# A Minibinder for Small Ribosomal Subunit Protein uS4: Side-Chain Changes at a Modelled Interface

The target is small ribosomal subunit protein uS4.

Target sequence: MGDPKKPKKKYKGPRHPWQKQRLEEERELRQLYGYKNKKELWKMESILRRYRAQARRLIGARTKEAEKEKKQLLDSLYRLGFLEKDAKLDDVLSLTIKDIMERRLQTMLFRKKLANSIKHARQLITHGHVIVGEKVITSPSFLVPRAMENKIRVRKVGG

Starting minibinder sequence: SEIEKVKEKKKKVVEKVEELLNSEEFKKMSKLQVLNAAIDKIFPLAEGKVSSAQEKQIEKMYKKSKSKEEFLKKFKKWASEYLDSKIEELKEQ

A model of the two together, with the target as the first chain:
């Protein structure tokens, strides 16, 4: 036995503009980067959020300790391939989730044409066919450091 | 219920903003410190998994606001409207 159908509710206030954009952006990201679940997205968002939070707190700081932390942050982001050597704190706040996703091993394999598709890249990695430096990496979400970006290879697939 | 959970989140966000506005700590905070509190402490009460896009929207409000008071009032309205939108979506199910 079902309840009577509720009347349609008329929304009279302004809609929150970013909610629609968020849903569409997340769908686009999944299509572009081929991750399987929302946990993979949120791991990357969490990483970006930590860097952004650190940058926001350092922008206003002028102590010797703050200048050291600024250099350490920017050096780390350079080594991870997110920013260039001459970047500033404002550049950290301009980073997007796509910038983070481009450093995923799955993405880089596809971009370097070592895989035929983003899905193929994921399969190669999870089945243990991808080597970064001298180690087999089986995590598609592995963030490839700048130093390792030219040391990615796919070992021969046995028949 | 999911609707009641979202209503509780809205209440917590509004209460936290009002608590901050009336605090002695607020009088000593810079505009930037208020931004950091909104993003790092208050909005997570509304959104357990805050996205970088959401943070950028809050930062945009901050940049457009003339004062920390104006920013925080805009932020409260914006977050409240977000949660009201969630409640409306749940009612349409």
């Amino acid at each position: 036995m079902g309840d009577p159908k509720k009347p349609k509710k008329k929304y009279k206030g302004p809609r929150h503009p970013w909610q629609k954009q968020r849903l569409e952006e997340e769908r686009e990201l999944r299509q572009l980067y081929g991750y399987k679940n929302k946990k993979e997205l949120w791991k990357m968002e969490s990483i970006l959020r930590r860097y952004r939070a650190q940058a926001r707190r350092l922008i206003g700081a002028r102590t010797k300790e703050a200048e050291k932390e600024k250099k350490q942050l920017l050096d780390s982001l350079y080594r991870l391939g997110f920013l260039e050597k001459d970047a500033k704190l404002d550049d950290v706040l301009s980073l997007t989730i796509k910038d983070i996703m481009e450093r995923r091993l799955q993405t880089m394999l596809f971009r370097k044409k070592l895989a035929n598709s983003i899905k193929h890249a994921r399969q190669l990695i999870t089945h243990g066919h991808v080597i970064v430096g001298e180690k087999v990496i089986t995590s598609p979400s592995f963030l490839v450091p700048r130093a390792m970006e030219n040391k990615i290879r796919v070992r021969k697939v046995g028949g | 219920s999911e609707i009641e959970k979202v209503k509780e989140k809205k209440k917590k966000v509004v209460e936290k903003v009002e608590e901050l506005l009336n605090s002695e700590e607020f009088k000593k905070m810079s505009k930037l410190q208020v931004l950091n509190a909104a993003i790092d402490k208050i909005f997570p009460l509304a959104e357990g998994k805050v996205s970088s896009a959401q943070e950028k929207q809050i930062e945009k409000m901050y940049k457009k606001s003339k004062s920390k008071e104006e920013f925080l009032k805009k932020f409260k309205k914006w977050a409240s409207e977000y949660l009201d939108s969630k409640i409306e979506e749940l009612k349409e199910q």

No laboratory binding data enter this account; the structures and the effects described are all computed predictions.

## 1. Candidate D40Q

The first candidate carried a single mutation in helix 3 of the binder, D40Q. In the starting design, Asp40 formed salt bridges with two arginines of the target, Arg56 and Arg57. Glutamine is similar in character but longer by one carbon and uncharged.

Variant D40Q behaved, in the predictions, as a severely compromised binder, and the starting design remained the parent sequence. The model gave no reliable placement for Gln40, so its new contacts cannot be described. The likely reason is electrostatic: a neutral amide cannot replace a carboxylate in a salt bridge with arginine.

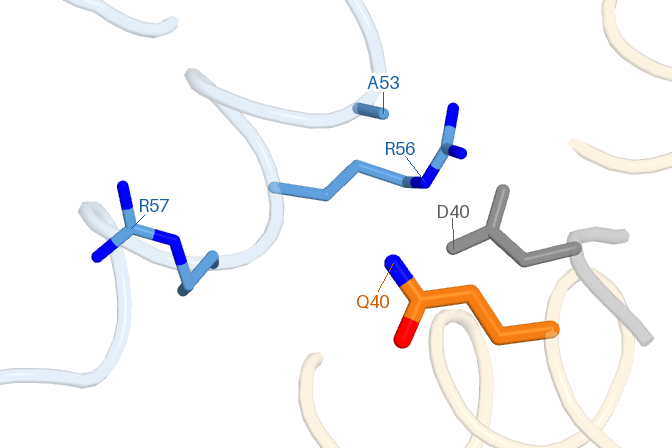
Close-up of D40Q near target residues Ala53, Arg56 and Arg57, with the old side chain in gray, the new one in orange and the target's residues in blue. These views use one predicted model apiece and draw its polar contacts as dashes; the text follows the consensus of the predictions, so the two can differ.

## 2. Candidate K49R/E88D

Two mutations were made together, and both preserved charge. Lys49, in the loop before helix 4, made a backbone hydrogen bond to the target's Arg22 and packed its side chain on the target's Trp42. Glu88, in helix 5, had no steady contact with the target.

Next to the parent sequence, the K49R/E88D variant was predicted to bind the target far worse, and it was set aside. Neither new side chain could be placed with confidence. Since charge was conserved at both positions, simple electrostatics does not account for the result, and the pair cannot be separated into individual effects.

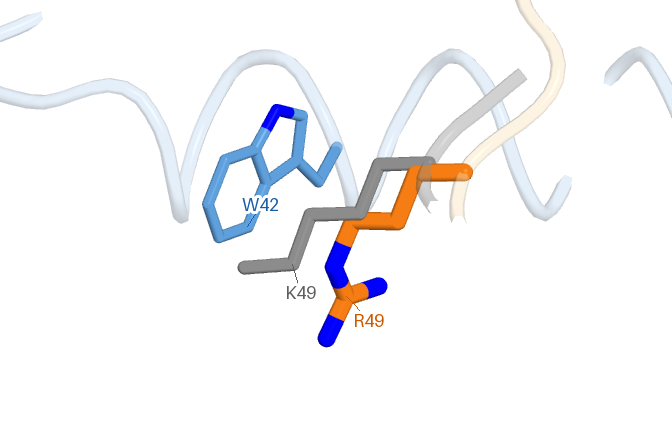
Close-up of K49R beside target residue Trp42.

## 3. Candidate N36D

The mutation N36D lies in helix 3 of the binder, one turn before Asp40. Asn36 formed a hydrogen bond with the target's Arg56. Aspartate has nearly the same size and shape as asparagine but adds a negative charge, which might be expected to suit an arginine.

Relative to the parent sequence, N36D was predicted to weaken the association with the target greatly, so Asn36 was retained. The modelled complex was too uncertain to show what Asp36 touched. Charge complementarity with Arg56 would have suggested the opposite result, and the contacts offer no explanation.

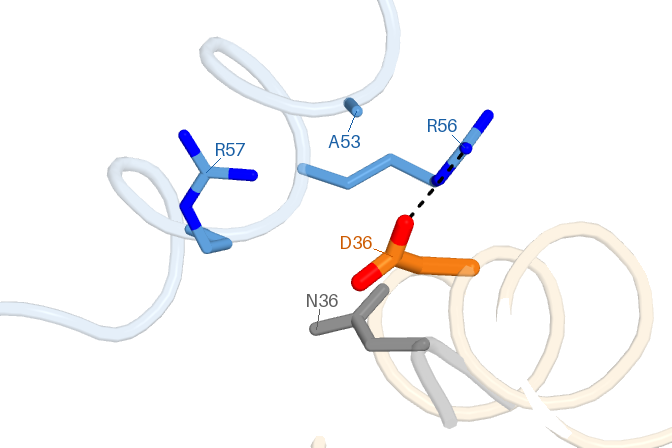
Close-up of N36D near target residues Ala53, Arg56 and Arg57.

## 4. Candidate K56Q

K56Q replaced a lysine in helix 4 of the binder. Lys56 lay against the target's Arg52, placing two positive charges close together, although its side chain also formed a hydrogen bond with the backbone of the target's Leu95.

Taken on its own, K56Q appears to favor binding in the predictions, and it became part of the parent sequence. The Gln56 side chain formed hydrogen bonds with the backbone of both Leu93 and Leu95. Elsewhere, the binder's Ser85 now packed on the target's His16 and formed a hydrogen bond with its backbone. The gain probably reflects relief of the repulsion from Arg52, with hydrogen bonding preserved by a neutral polar side chain.

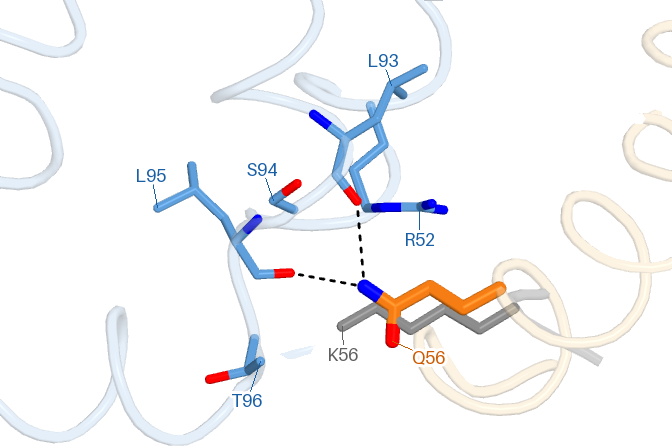
Close-up of K56Q near target residues Arg52, Leu93, Ser94, Leu95 and Thr96.

## 5. Candidate G48K/S51N

This candidate joined two mutations in the loop leading into helix 4 of the binder. Gly48 had no steady contact with the target, while Ser51 packed on the target's Trp42.

Variant G48K/S51N behaved as an improved binder by prediction, and both mutations were carried forward. Lys48 still made no steady contact. Asn51 packed on the target's Arg22 and Glu45 instead of Trp42, and the binder's Gln56 gained packing on Arg52. A larger polar side chain at position 51 plausibly suits these charged neighbors, but the two mutations were not separated, so the improvement belongs to the pair.

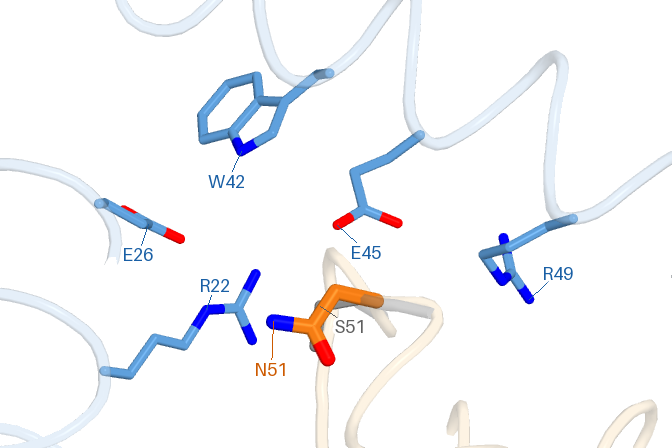
Close-up of S51N near target residues Arg22, Glu26, Trp42, Glu45 and Arg49.

## 6. Candidate N36W

Position 36 in helix 3 was changed again, this time by N36W. Asn36 still formed its hydrogen bond with the target's Arg56. Tryptophan brought a much larger, aromatic side chain.

Next to the parent sequence, the N36W variant was predicted to bind the target far worse, and Asn36 stayed in place. Trp36 packed on Arg56 and Arg57, and the binder's Glu55 gained a salt bridge with Arg56. These additions evidently did not compensate in the prediction. One possible reason is that the bulky ring supplied contact area but not the hydrogen bond that the compact amide had made.

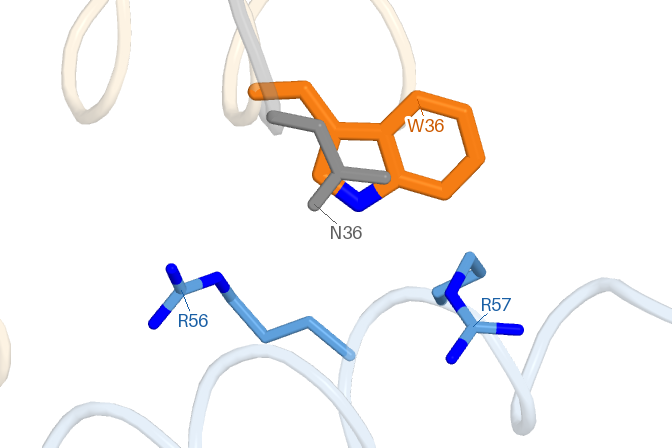
Close-up of N36W near target residues Arg56 and Arg57.

## 7. Candidate E55L/K86M

Two hydrophobic replacements were combined here. Glu55, in helix 4 of the binder, packed on the target's Arg49 and formed salt bridges with Arg49 and Arg52. Lys86, in helix 5, made only slight contact with the target's Gln19.

Relative to the parent sequence, E55L/K86M was predicted to weaken the association with the target severely, and neither mutation was kept. No dependable pose emerged for either new side chain. Leucine cannot form a salt bridge, so the loss of negative charge facing two arginines is a plausible contributor, though the pair alone does not prove which mutation was responsible.

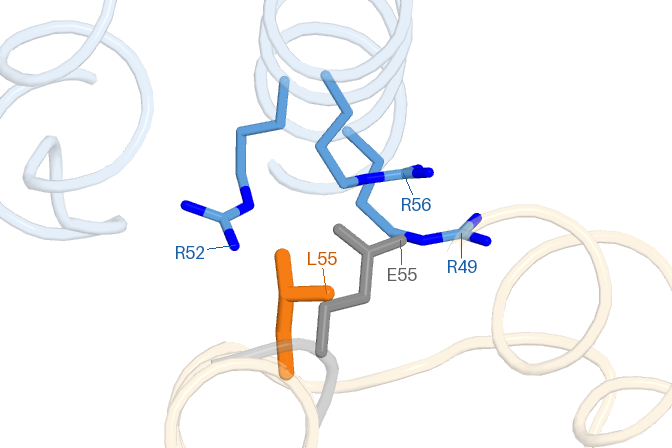
Close-up of E55L near target residues Arg49, Arg52 and Arg56, with the variant laid onto the earlier design's pose.

## 8. Candidate D40E/A53K

D40E lengthened an acidic side chain in helix 3 of the binder, and A53K introduced a lysine in helix 4. Asp40 formed a salt bridge with the target's Arg56; Ala53 had no steady contact with the target.

Taken together, D40E and A53K appear to favor binding in the predictions, and both entered the parent sequence. Glu40 preserved the salt bridge with Arg56, while Lys53 formed a new one with the target's Glu25. The binder's Leu35 also packed on Arg56, Glu55 gained a salt bridge with Arg56, and Tyr82 gained a hydrogen bond to Gln19. The additional pairing of opposite charges may explain the improvement, but the contribution of each mutation remains unresolved.

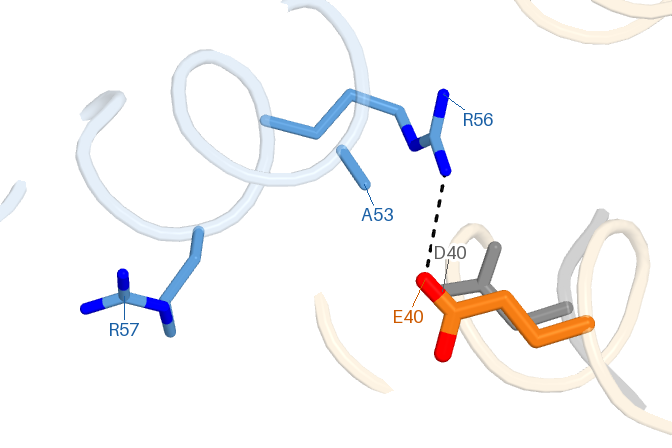
Close-up of D40E near target residues Ala53, Arg56 and Arg57.

## 9. Candidate I39L/Q54I

This candidate paired I39L, an exchange between two aliphatic residues in helix 3 of the binder, with Q54I in helix 4. Ile39 packed on the target's Arg56, and Gln54 formed a hydrogen bond with the target's Arg22.

Variant I39L/Q54I behaved as a strongly compromised binder in the predictions, so the parent sequence was unchanged. Leu39 still packed on Arg56, but Ile54 made no steady contact. The binder's Leu35 lost its packing on Arg56, and Asn51 lost its packing on Arg22. Losing a polar partner for Arg22 is a reasonable explanation, although the paired mutations leave the cause open.

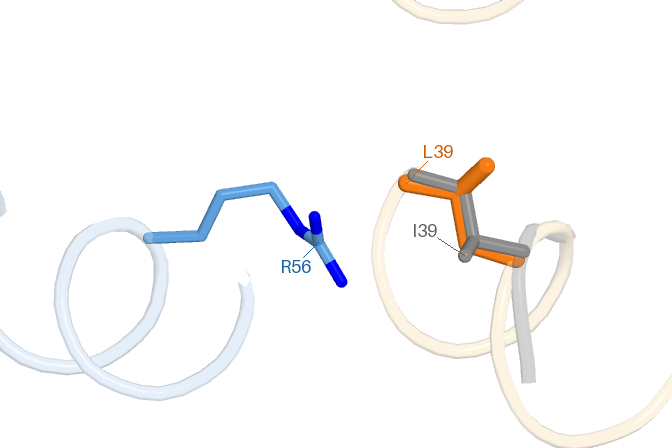
Close-up of I39L near target residue Arg56.

## 10. Candidate W78E

W78E changed an aromatic residue in helix 5 of the binder. Trp78 packed on the target's Trp18, one aromatic side chain against another.

Next to the parent sequence, the W78E variant was predicted to bind the target worse, and Trp78 was retained. Glu78 still packed on Trp18 and formed hydrogen bonds with His16 through both its backbone and its side chain. The whole pose shifted, however. The binder's Phe43 moved onto Trp18, and Glu47 exchanged its salt bridge with Arg22 for one with Lys20. Lys49 lost its backbone hydrogen bond to Arg22, and Asn51 its packing there. The probable reason is the loss of a broad aromatic surface facing Trp18.

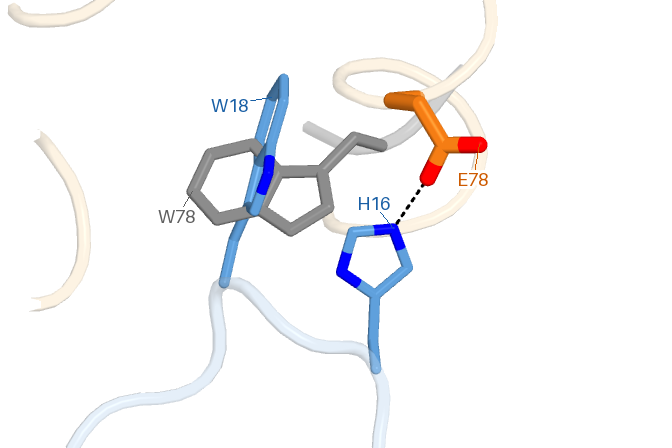
Close-up of W78E near target residues His16 and Trp18.

## 11. Candidate Q57E/A79L

Q57E in helix 4 and A79L in helix 5 were introduced together. In the parent sequence, neither Gln57 nor Ala79 made steady contact with the target.

Relative to the parent sequence, Q57E/A79L was predicted to weaken the association with the target by a large margin, and both mutations were dropped. The position of the new side chains could not be modelled reliably. With no steady contacts beforehand and none readable afterward, the interface does not explain this loss, nor does it show which mutation mattered.

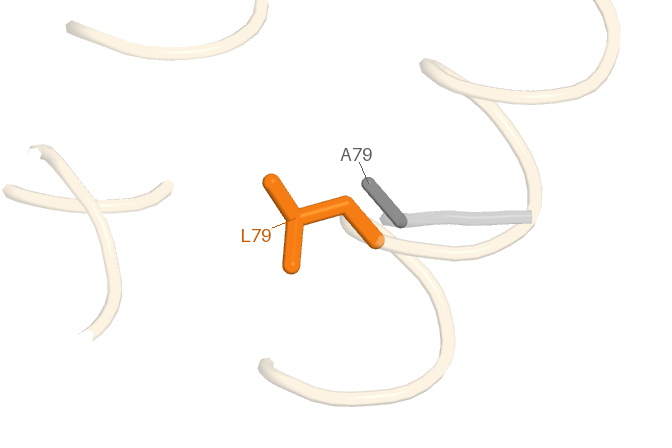
Close-up of A79L, where no target residue is close enough to be drawn.

## 12. Candidate K49Y/W78E

Here W78E was combined with K49Y in the binder's loop. Lys49 made a backbone hydrogen bond to the target's Arg22 and packed on Trp42; Trp78 packed on Trp18.

Taken together, K49Y and W78E appear to disfavor binding in the predictions, and the parent sequence stood. Glu78 again packed on Trp18 and bonded to His16, within a similarly shifted pose. Tyr49 made a backbone hydrogen bond to Lys20, with no recorded packing on Trp42, and the binder's Lys53 lost its salt bridge with Glu25. Because W78E alone had already been predicted to weaken binding, it plausibly accounts for much of the result; the separate effect of K49Y is unknown.

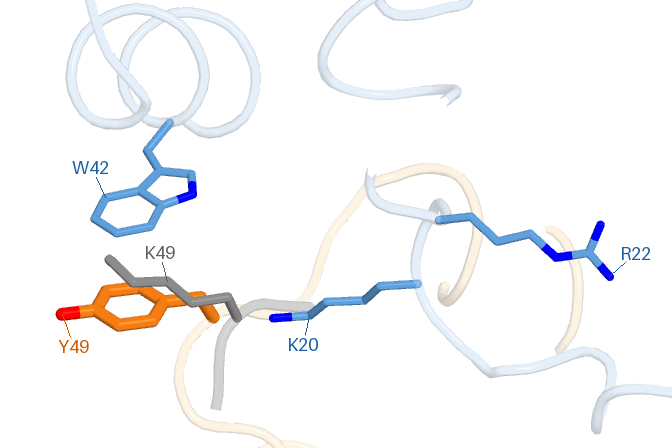
Close-up of K49Y near target residues Lys20, Arg22 and Trp42.

## 13. Candidate K9I/W78E

W78E appeared once more, now with K9I in helix 1 of the binder. Lys9 had no steady contact with the target, whereas Trp78 packed on Trp18.

Variant K9I/W78E behaved as a compromised binder by prediction, and it was not carried forward. Ile9 also made no steady contact. The changes around Glu78 matched those seen with W78E alone, including the hydrogen bonds to His16 and the transfer of Glu47 from Arg22 to Lys20. The simplest inference is that loss of the aromatic residue at position 78 again dominated, with no sign of compensation from K9I.

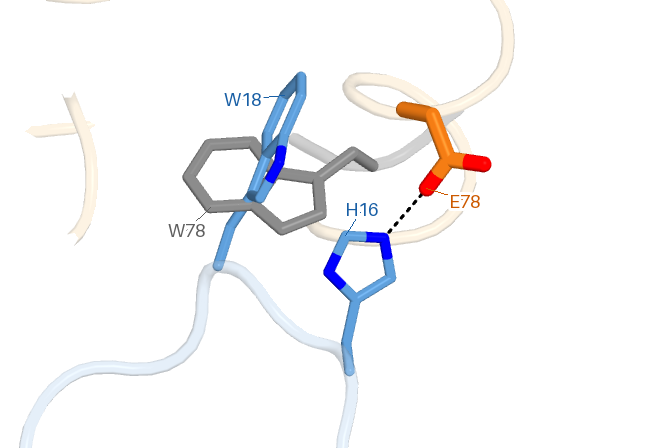
Close-up of W78E, from the candidate that also carried K9I, near target residues His16 and Trp18.

## 14. Candidate S52R/E59W

Both mutations lay in helix 4 of the binder. Ser52 formed hydrogen bonds with the target's Glu45 through its backbone and side chain, and packed on Leu48. Glu59 formed salt bridges with Arg52 and Arg56 and packed on Arg56.

Next to the parent sequence, the S52R/E59W variant was predicted to bind the target far worse, and both original residues remained. The new contacts could not be assigned with confidence. Tryptophan cannot replace the negative charge of Glu59 beside two arginines, which may have contributed, but the effect of S52R was not isolated.

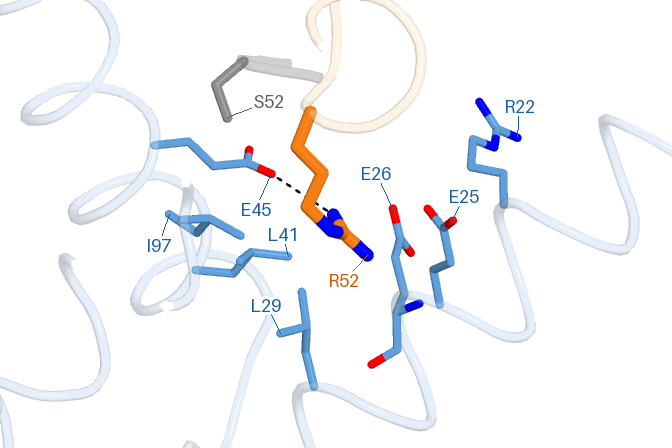
Close-up of S52R near target residues Arg22, Glu25, Glu26, Leu29, Leu41, Glu45 and Ile97.

## 15. Candidate K86L

K86L affected helix 5 of the binder, where Lys86 now packed on the target's Gln19. Leucine removed the positive charge but kept a side chain able to make nonpolar contact.

Relative to the parent sequence, K86L was not predicted to alter the association with the target appreciably, and the parent was kept. Leu86 also packed on Gln19, although the binder's Tyr82 lost its hydrogen bond to that residue. The lysine's charge had no salt bridge to lose, which may be why its removal mattered little.

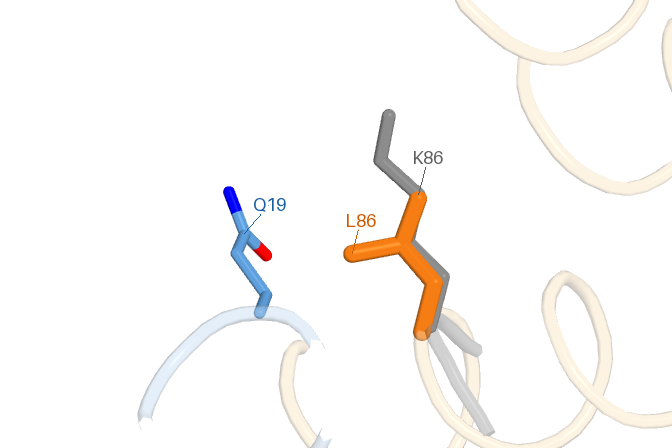
Close-up of K86L near target residue Gln19.

## 16. Candidate Q54I

Q54I was examined without a companion mutation. Gln54, in helix 4 of the binder, formed a hydrogen bond with the target's Arg22; isoleucine offered a branched aliphatic side chain instead.

Taken on its own, Q54I appears to disfavor binding strongly in the predictions, and Gln54 was retained. Ile54 made only marginal contact with Arg22. An aliphatic side chain cannot form the hydrogen bond that glutamine provided, which is the likely reason. This result also shows that Q54I was sufficient to produce a large predicted loss without I39L.

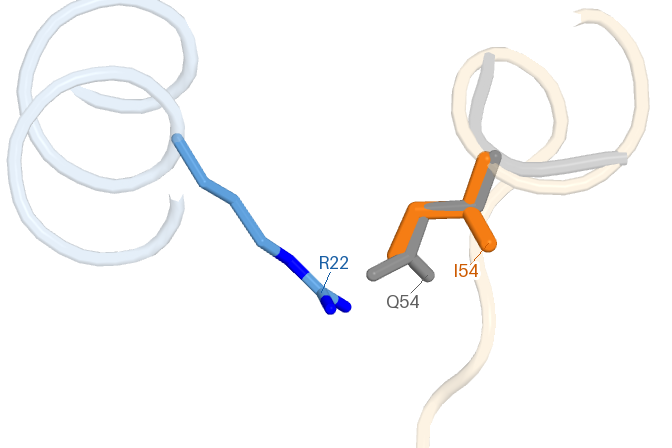
Close-up of Q54I near target residue Arg22.

## The Final Design

The overall best was the D40E/A53K candidate, which also carried K56Q, G48K and S51N. It was predicted to bind far better than the starting design.

Final minibinder sequence: SEIEKVKEKKKKVVEKVEELLNSEEFKKMSKLQVLNAAIEKIFPLAEKKVNSKQEQQIEKMYKKSKSKEEFLKKFKKWASEYLDSKIEELKEQ

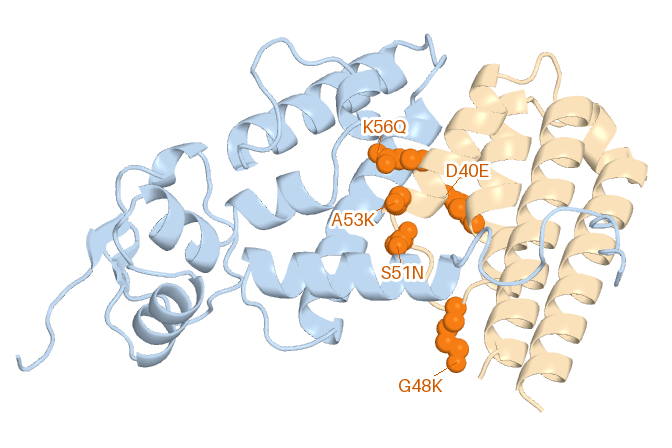
The whole final complex, with the target in pale blue, the binder in pale orange and the side chains that differ from the start shown as orange spheres.

## What This Target Wants from a Binder

The predictions favor acidic side chains facing the target's arginine-rich helix. Positions 40, 55 and 59 carry this role, pairing with Arg49, Arg52 and Arg56. Neutralizing position 40 was predicted to be very costly, while glutamate served there within an improved pair. The evidence at 55 and 59 is less direct, because their replacements came with other mutations.

Negative charge was not a universal remedy. Position 36 favored the compact, neutral amide of asparagine; both aspartate and tryptophan brought large predicted losses. Position 54 favored glutamine, which can hydrogen-bond to Arg22, over isoleucine. At position 56, near Arg52, a neutral polar side chain was preferred to lysine and could reach the backbone of Leu93 and Leu95.

Lysine at position 53, facing Glu25, and asparagine at position 51, between Arg22 and Glu45, both belong to favorable pairs, so their individual value is likely but unproven. Position 78 favored a broad aromatic residue against Trp18, whereas position 86 accepted either lysine or leucine beside Gln19.

The predictions therefore advise against placing positive charge beside the arginines, removing the acids that pair with them, or replacing hydrogen-bonding side chains with aliphatic ones. They also counsel caution at positions without steady contacts: Q57E/A79L was predicted to be highly unfavorable for reasons the interface did not reveal.